# Reshaping a minibinder against ribosomal protein uL13

The starting design is a helical minibinder of 72 residues, modelled with its first and third helices against large ribosomal subunit protein uL13. Every structure and binding outcome here comes from computation, not measurement.

Target sequence: MTVIDAKGLILGRLASSVAKQLLSGDEKVYIINAEKAIISGSRAATLREYRETRDRGATEFGPYFPKRPDRILKRTIRGMLPYKRARGRDAMSRLKVYVGVPYELKGAETTTIADADMRLLSSNKYVELGEVSQKMGSKF

Starting binder: GEDDEFDEEDEEKFAELMEFFGREIDLLTDEEDFEKFEKKFEEMMASLPDDDKEHFRNQLPLMRFIYFLEDQ

Binder Phe6, Phe14, Phe21 and Phe56 gather around the target's hydrophobic stretch from Met80 to Pro82. Acidic binder residues meet the target's positive charges: Asp10 and Asp52 pair with Arg85, Glu11 with Arg87, Glu19 with Lys20, and Asp26 with Arg13. Each mutant is built from and compared with the best design so far, called the parent.

## Y67Q

Binder Tyr67, in helix 3, grazes target Leu11 and Gly12. Does Y67Q sacrifice binding strength?

Yes, predicted strength drops, so the parent stays. The mutant has no reliable pose, and such light contacts don't explain the loss.

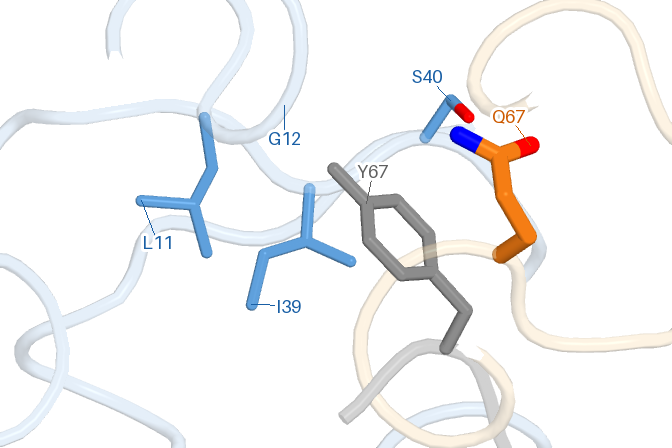
Y67Q near target Leu11, Gly12, Ile39 and Ser40, with the old side chain gray, the new one orange and target residues blue. Only one of the repeated predictions is pictured each time, with dashes for its possible hydrogen bonds; the text goes by what most predictions agree on, which may be fewer bonds.

## D52I

Binder Asp52, in helix 3, forms a salt bridge with target Arg85. Does the D52I mutant bind less well than the parent?

Yes, it is predicted to bind less well and is set aside. Its placement is uncertain, but in this parent nothing may compensate for the lost charge pair.

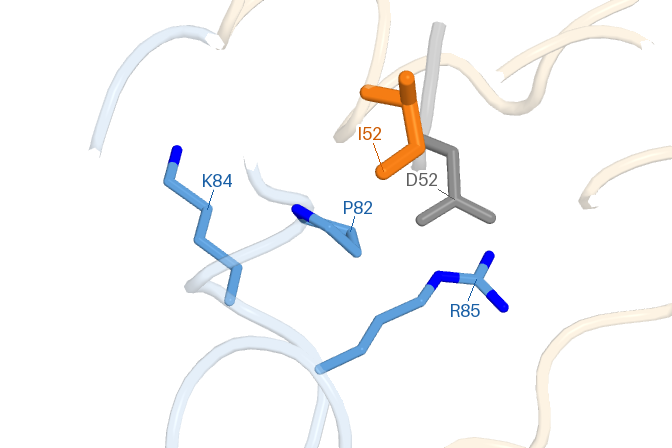
D52I beside target Pro82, Lys84 and Arg85.

## D4E and F6D

In helix 1, binder Asp4 touches target Ala86, while binder Phe6 nestles among target Leu23, Pro82, Arg85 and Arg87. Do D4E and F6D affect binding?

They seem to: predicted binding weakens, with no dependable pose, and neither is kept. Losing the ring's packing is a plausible cost, though this mutant cannot separate the two mutations.

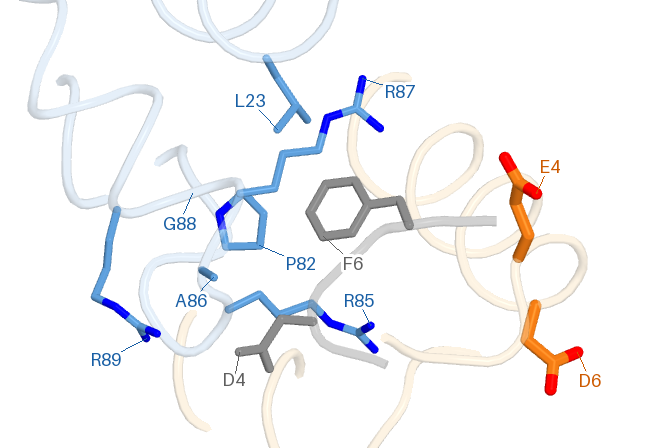
D4E and F6D laid onto the parent's pose, near target Leu23, Pro82, Arg85, Ala86 and Arg87.

## D10W, D52R and F56Y

Binder Asp10 in helix 1 and Asp52 in helix 3 pair with target Arg85, and binder Phe56 lies against target Met80, Leu81 and Pro82. Do D10W, D52R and F56Y sacrifice binding strength?

Yes, computed strength falls and the parent stands. No trustworthy pose emerges. Trading acids for a bulky ring and a positive charge near Arg85 could hurt, as could adding a hydroxyl to a greasy contact.

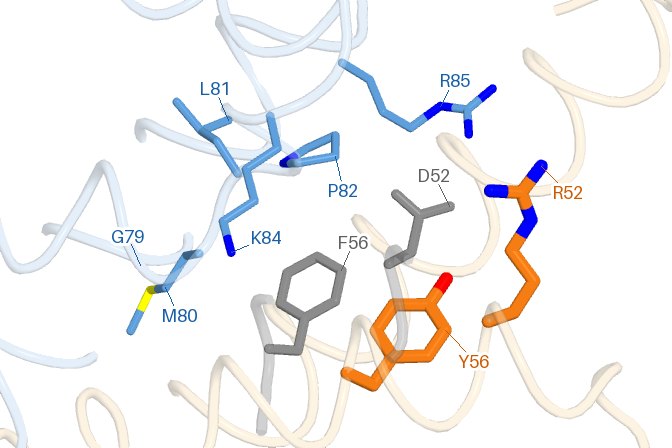
F56Y and D52R beside target Met80, Leu81, Pro82 and Arg85.

## D4S, I66F and E70D

Binder Asp4 touches target Ala86, binder Ile66 in helix 3 meets target Leu11, and Glu70 in the binder's tail has no lasting partner. Does the mutant with D4S, I66F and E70D bind less well than the parent?

Yes, less well in the prediction, and it is dropped. Phenylalanine may be too bulky here, but with three mutations and no settled pose, the cause stays open.

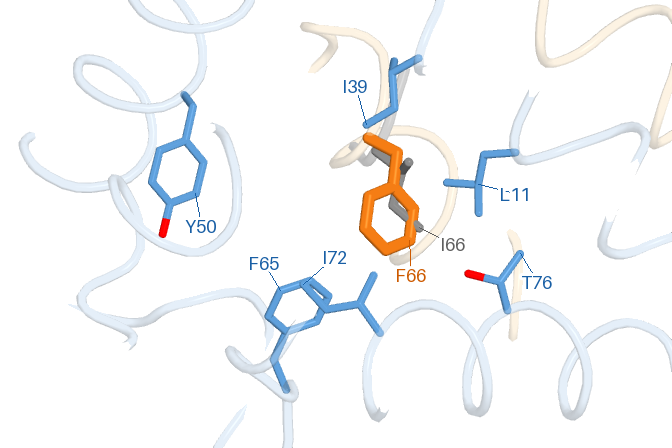
I66F among target Leu11, Ile39, Ile72 and Thr76.

## F14T

Binder Phe14, in helix 1, rests on target Pro82. Does F14T affect binding?

It seems to: modelled binding weakens, so phenylalanine stays. The new contacts are uncertain. Aromatic rings stack well on proline, and small, polar threonine probably cannot cover the same surface.

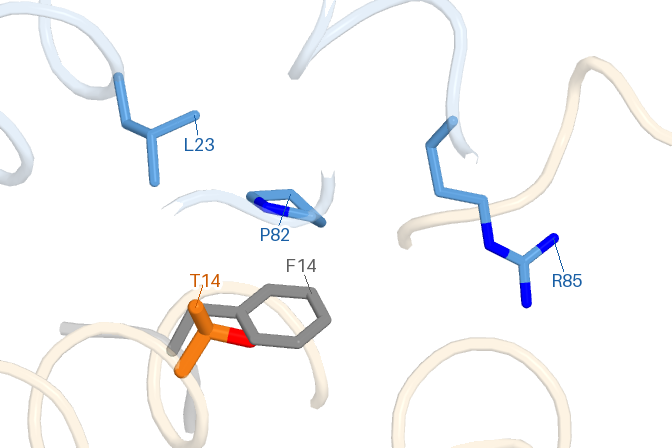
F14T near target Leu23, Pro82 and Arg85.

## F21M, D26E and Q59R

In helix 1, binder Phe21 touches target Met80. Binder Asp26 pairs with target Arg13 and hydrogen-bonds to the target backbone at Gly12 and Arg13. In helix 3, binder Gln59 meets target Gly79. Do F21M, D26E and Q59R sacrifice binding strength?

Yes, predicted strength is lost, and all three are discarded. No clear pose results. Glutamate keeps the charge but may be too long for those hydrogen bonds, although either other mutation could be responsible.

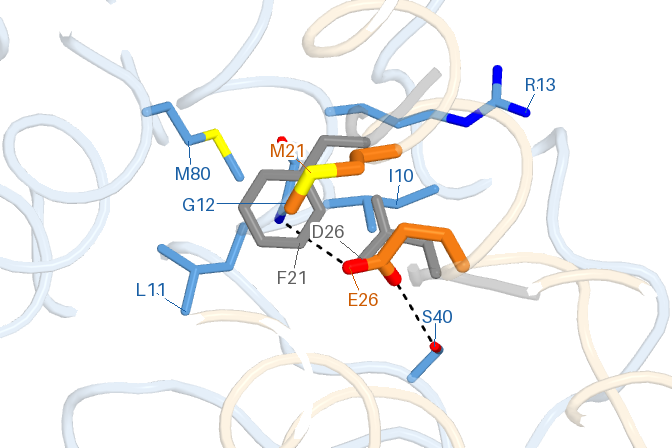
D26E and F21M with target Gly12, Arg13, Ser40 and Met80.

## Q59N and D71F

Binder Gln59 sits against target Gly79, while Asp71 in the binder's tail makes no persistent contact. Does the mutant with Q59N and D71F bind less well than the parent?

Yes, it is expected to bind less well, so the parent remains. Without a reliable pose, neither the shorter amide nor the new ring can be singled out.

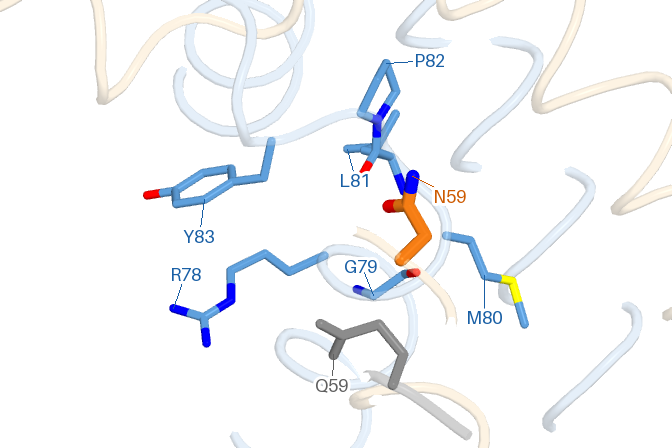
Q59N laid onto the parent's pose, beside target residues Arg78 through Tyr83.

## F6D

Binder Phe6 contacts target Leu23, Pro82, Arg85 and Arg87. Does F6D by itself affect binding?

It seems to: computed binding weakens, and the mutant is rejected. It cannot be placed with confidence. In this parent, an acid near the arginines apparently does not repay the loss of the ring.

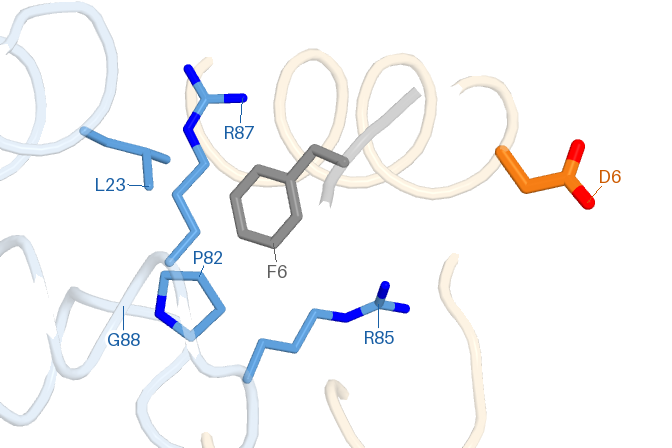
F6D laid onto the parent's pose, near target Leu23, Pro82, Arg85 and Arg87.

## F6D and D52I

Binder Phe6 and Asp52 both meet target Arg85, one through packing and the other through charge. Does combining F6D and D52I sacrifice binding strength?

No, predicted strength improves, and this mutant becomes the parent.

The binder shifts. Its Asp6 has no stable contact, and its Ile52 leans on target Arg85. Binder Asp7 now forms a salt bridge with that arginine, and binder Glu11 settles against target Pro82 and Arg85. Meanwhile, binder Asp4 leaves target Ala86, and binder Met18 leaves target Ala19 and Lys20.

Each mutation hurts alone, so the gain depends on the pair. Together they probably allow a new seating, in which isoleucine suits the arginine's carbon chain while another acid satisfies its charge.

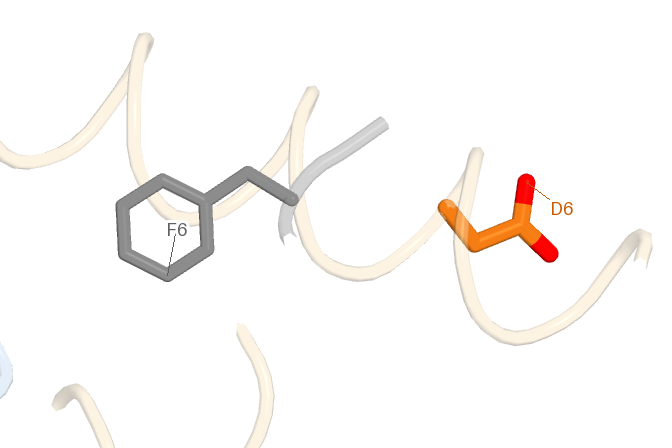
F6D with the old binder laid onto the new pose, and no target residue close enough to draw.

## F65V and E70Q

Binder Phe65, in helix 3, now touches target Phe61, Phe65 and Met136, while binder Glu70 lacks a regular partner. Does the mutant with F65V and E70Q bind less well than the parent?

No, it is predicted to bind about as well, and the parent is retained. The valine meets target Tyr50, Phe65 and Met136, and the glutamine reaches target Val127. A smaller hydrophobic residue seems tolerable, perhaps helped by new contacts nearby.

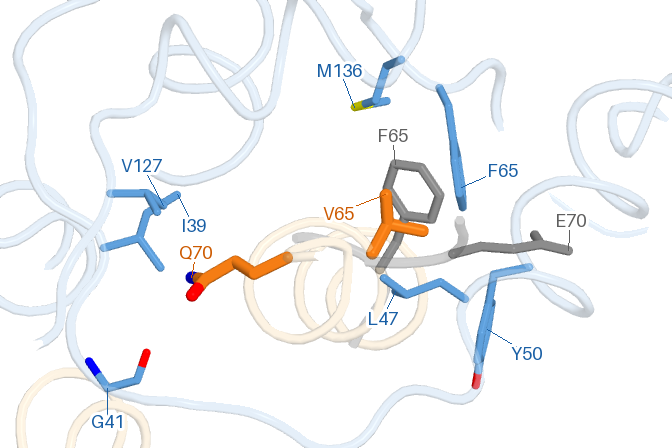
F65V and E70Q with target Tyr50, Phe65, Val127 and Met136.

## H55T

Binder His55, in helix 3, lies along target Pro82, Tyr83 and Lys84, hydrogen-bonding to the backbone of Tyr83 and Lys84. Does H55T affect binding?

It seems to: predicted binding improves greatly, and H55T is carried forward.

The threonine tucks against target Gly79 and Tyr83. Elsewhere, binder Asp26 trades contact with target Ile10 for a hydrogen bond to target Ser40, and binder Leu62 and Phe68 reach target Pro66 and Ala45, respectively. The smaller side chain may let the whole helix sit better, outweighing histidine's lost hydrogen bonds.

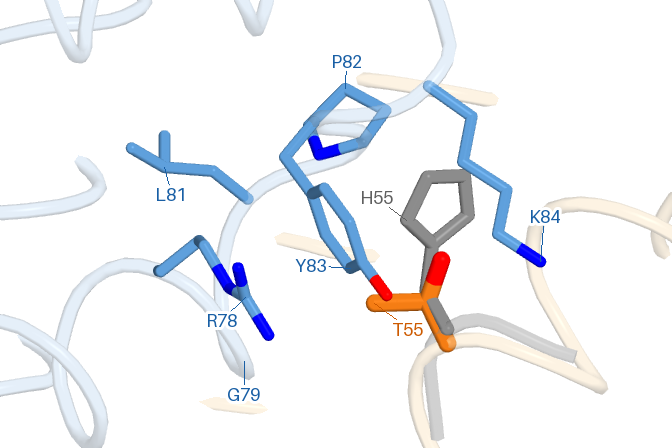
H55T beside target Gly79, Pro82, Tyr83 and Lys84.

## Q59N, I66L and L69G

Binder Gln59 touches target Gly79 and hydrogen-bonds to the backbone of target Thr76. Binder Ile66 only brushes target Leu11, Ile39 and Ile72, while Leu69 in the binder's tail contacts target Tyr50, Val132 and Lys135. Do Q59N, I66L and L69G sacrifice binding strength?

No, modelled strength improves, and all three enter the parent.

The asparagine keeps the Gly79 contact without the hydrogen bond, the new leucine fits against target Ile39 and Ile72, and the glycine has no lasting contact. Binder Leu62 leaves target Pro66, and binder Asp71 loses a salt bridge to target Lys135.

Leucine branches farther from the backbone than isoleucine and may suit this hydrophobic patch better, but no mutant isolates its contribution.

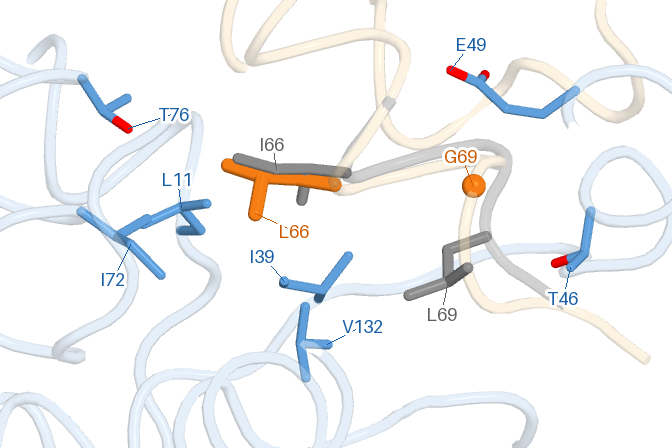
I66L and L69G with target Leu11, Ile39, Ile72 and Val132.

## R23K and Q72H

Binder Arg23, in helix 1, lies against target Arg13, and the binder's terminal Gln72 has no consistent contact. Does the mutant with R23K and Q72H bind less well than the parent?

No, about as well in the prediction, so the parent is unchanged. Lysine keeps the Arg13 contact, probably because it offers a similar long chain, and histidine finds no partner.

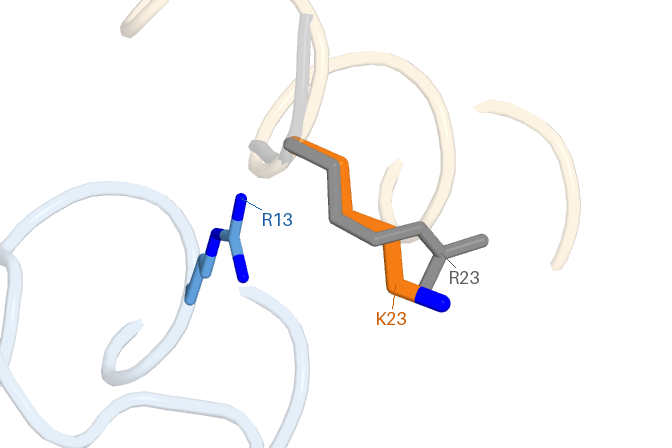
R23K beside target Arg13.

## F14T, E35R and P61K

Binder Phe14 now covers target Met80 and Leu81. Binder Glu35, in helix 2, has no regular target contact, and binder Pro61, in helix 3, meets target Phe65. Do F14T, E35R and P61K affect binding?

They seem to: predicted binding weakens sharply, and none is kept.

The threonine only skims target Leu23, Met80 and Pro82, and neither new basic residue engages the target. The pose shifts, with binder Glu11 losing target Pro82 and Arg85 as binder Asp10 picks up that arginine. Lost aromatic packing fits the earlier F14T result, though the other mutations may contribute.

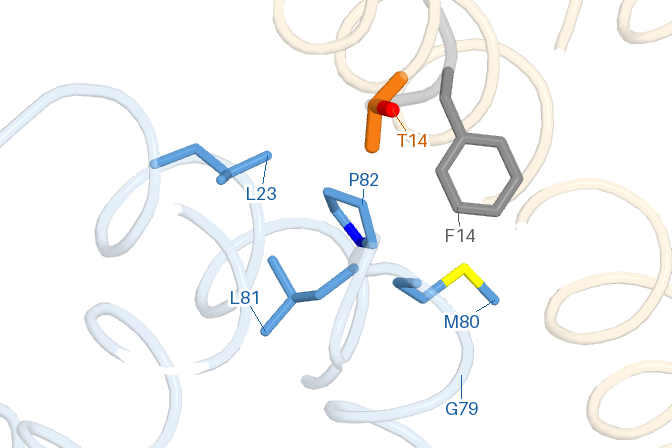
F14T near target Leu23, Met80, Leu81 and Pro82.

## E70T

Glu70, in the binder's tail, lightly touches target Arg43. Does E70T sacrifice binding strength?

No, computed strength is roughly preserved, and the parent stays. The threonine grazes target Glu49 and Thr53, while target Tyr50 gains packing from binder Phe65 and a hydrogen bond from the backbone of binder Leu66. These additions bring no clear benefit, and position 70 appears peripheral.

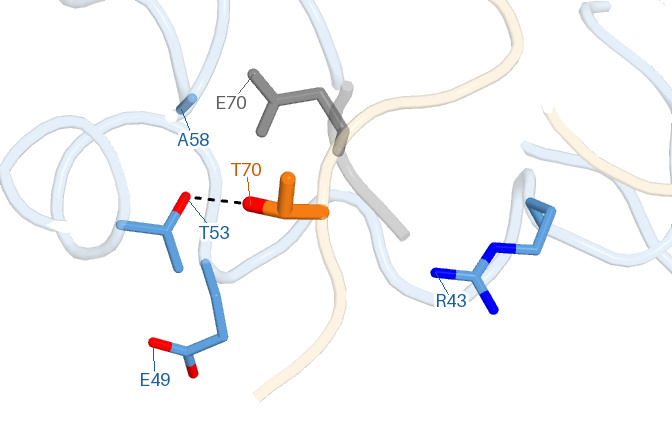
E70T with the old binder laid onto the new pose, near target Arg43, Glu49 and Thr53.

## The best design and what uL13 wants

The best design carries F6D, D52I, H55T, Q59N, I66L and L69G. It has a confidently modelled interface and is predicted to bind far better than the start.

Final binder: GEDDEDDEEDEEKFAELMEFFGREIDLLTDEEDFEKFEKKFEEMMASLPDDIKETFRNNLPLMRFLYFGEDQ

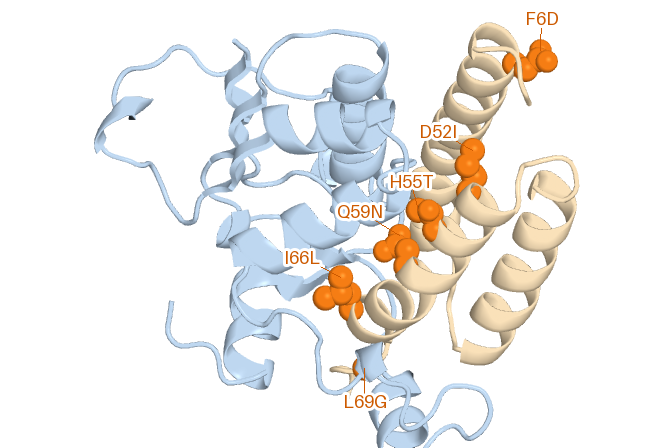
The final complex, with the target pale blue, the binder pale orange and side chains that differ from the start as orange spheres.

The predictions favor acids facing the target's basic residues: binder Asp7, Glu11 and Asp51 at target Arg85, binder Glu11 and Glu12 at target Arg87, binder Glu19 at target Lys20, and binder Asp26 at target Arg13.

They also favor hydrophobic cover. Binder Phe14, Met18 and Phe21 surround target Met80, while binder Leu62, Met63 and Leu66 cover target Phe65, Thr76, Ile39 and Ile72. Beside target Gly79 and Tyr83, a compact threonine at binder position 55 gives the clearest gain from a single mutation.

The changes to avoid are shrinking binder Phe14 to a small polar residue and introducing F6D or D52I without the other. Stripping away the acids around target Arg85 also looks risky, whereas binder positions 23, 65, 70 and 72 appear to tolerate modest substitutions.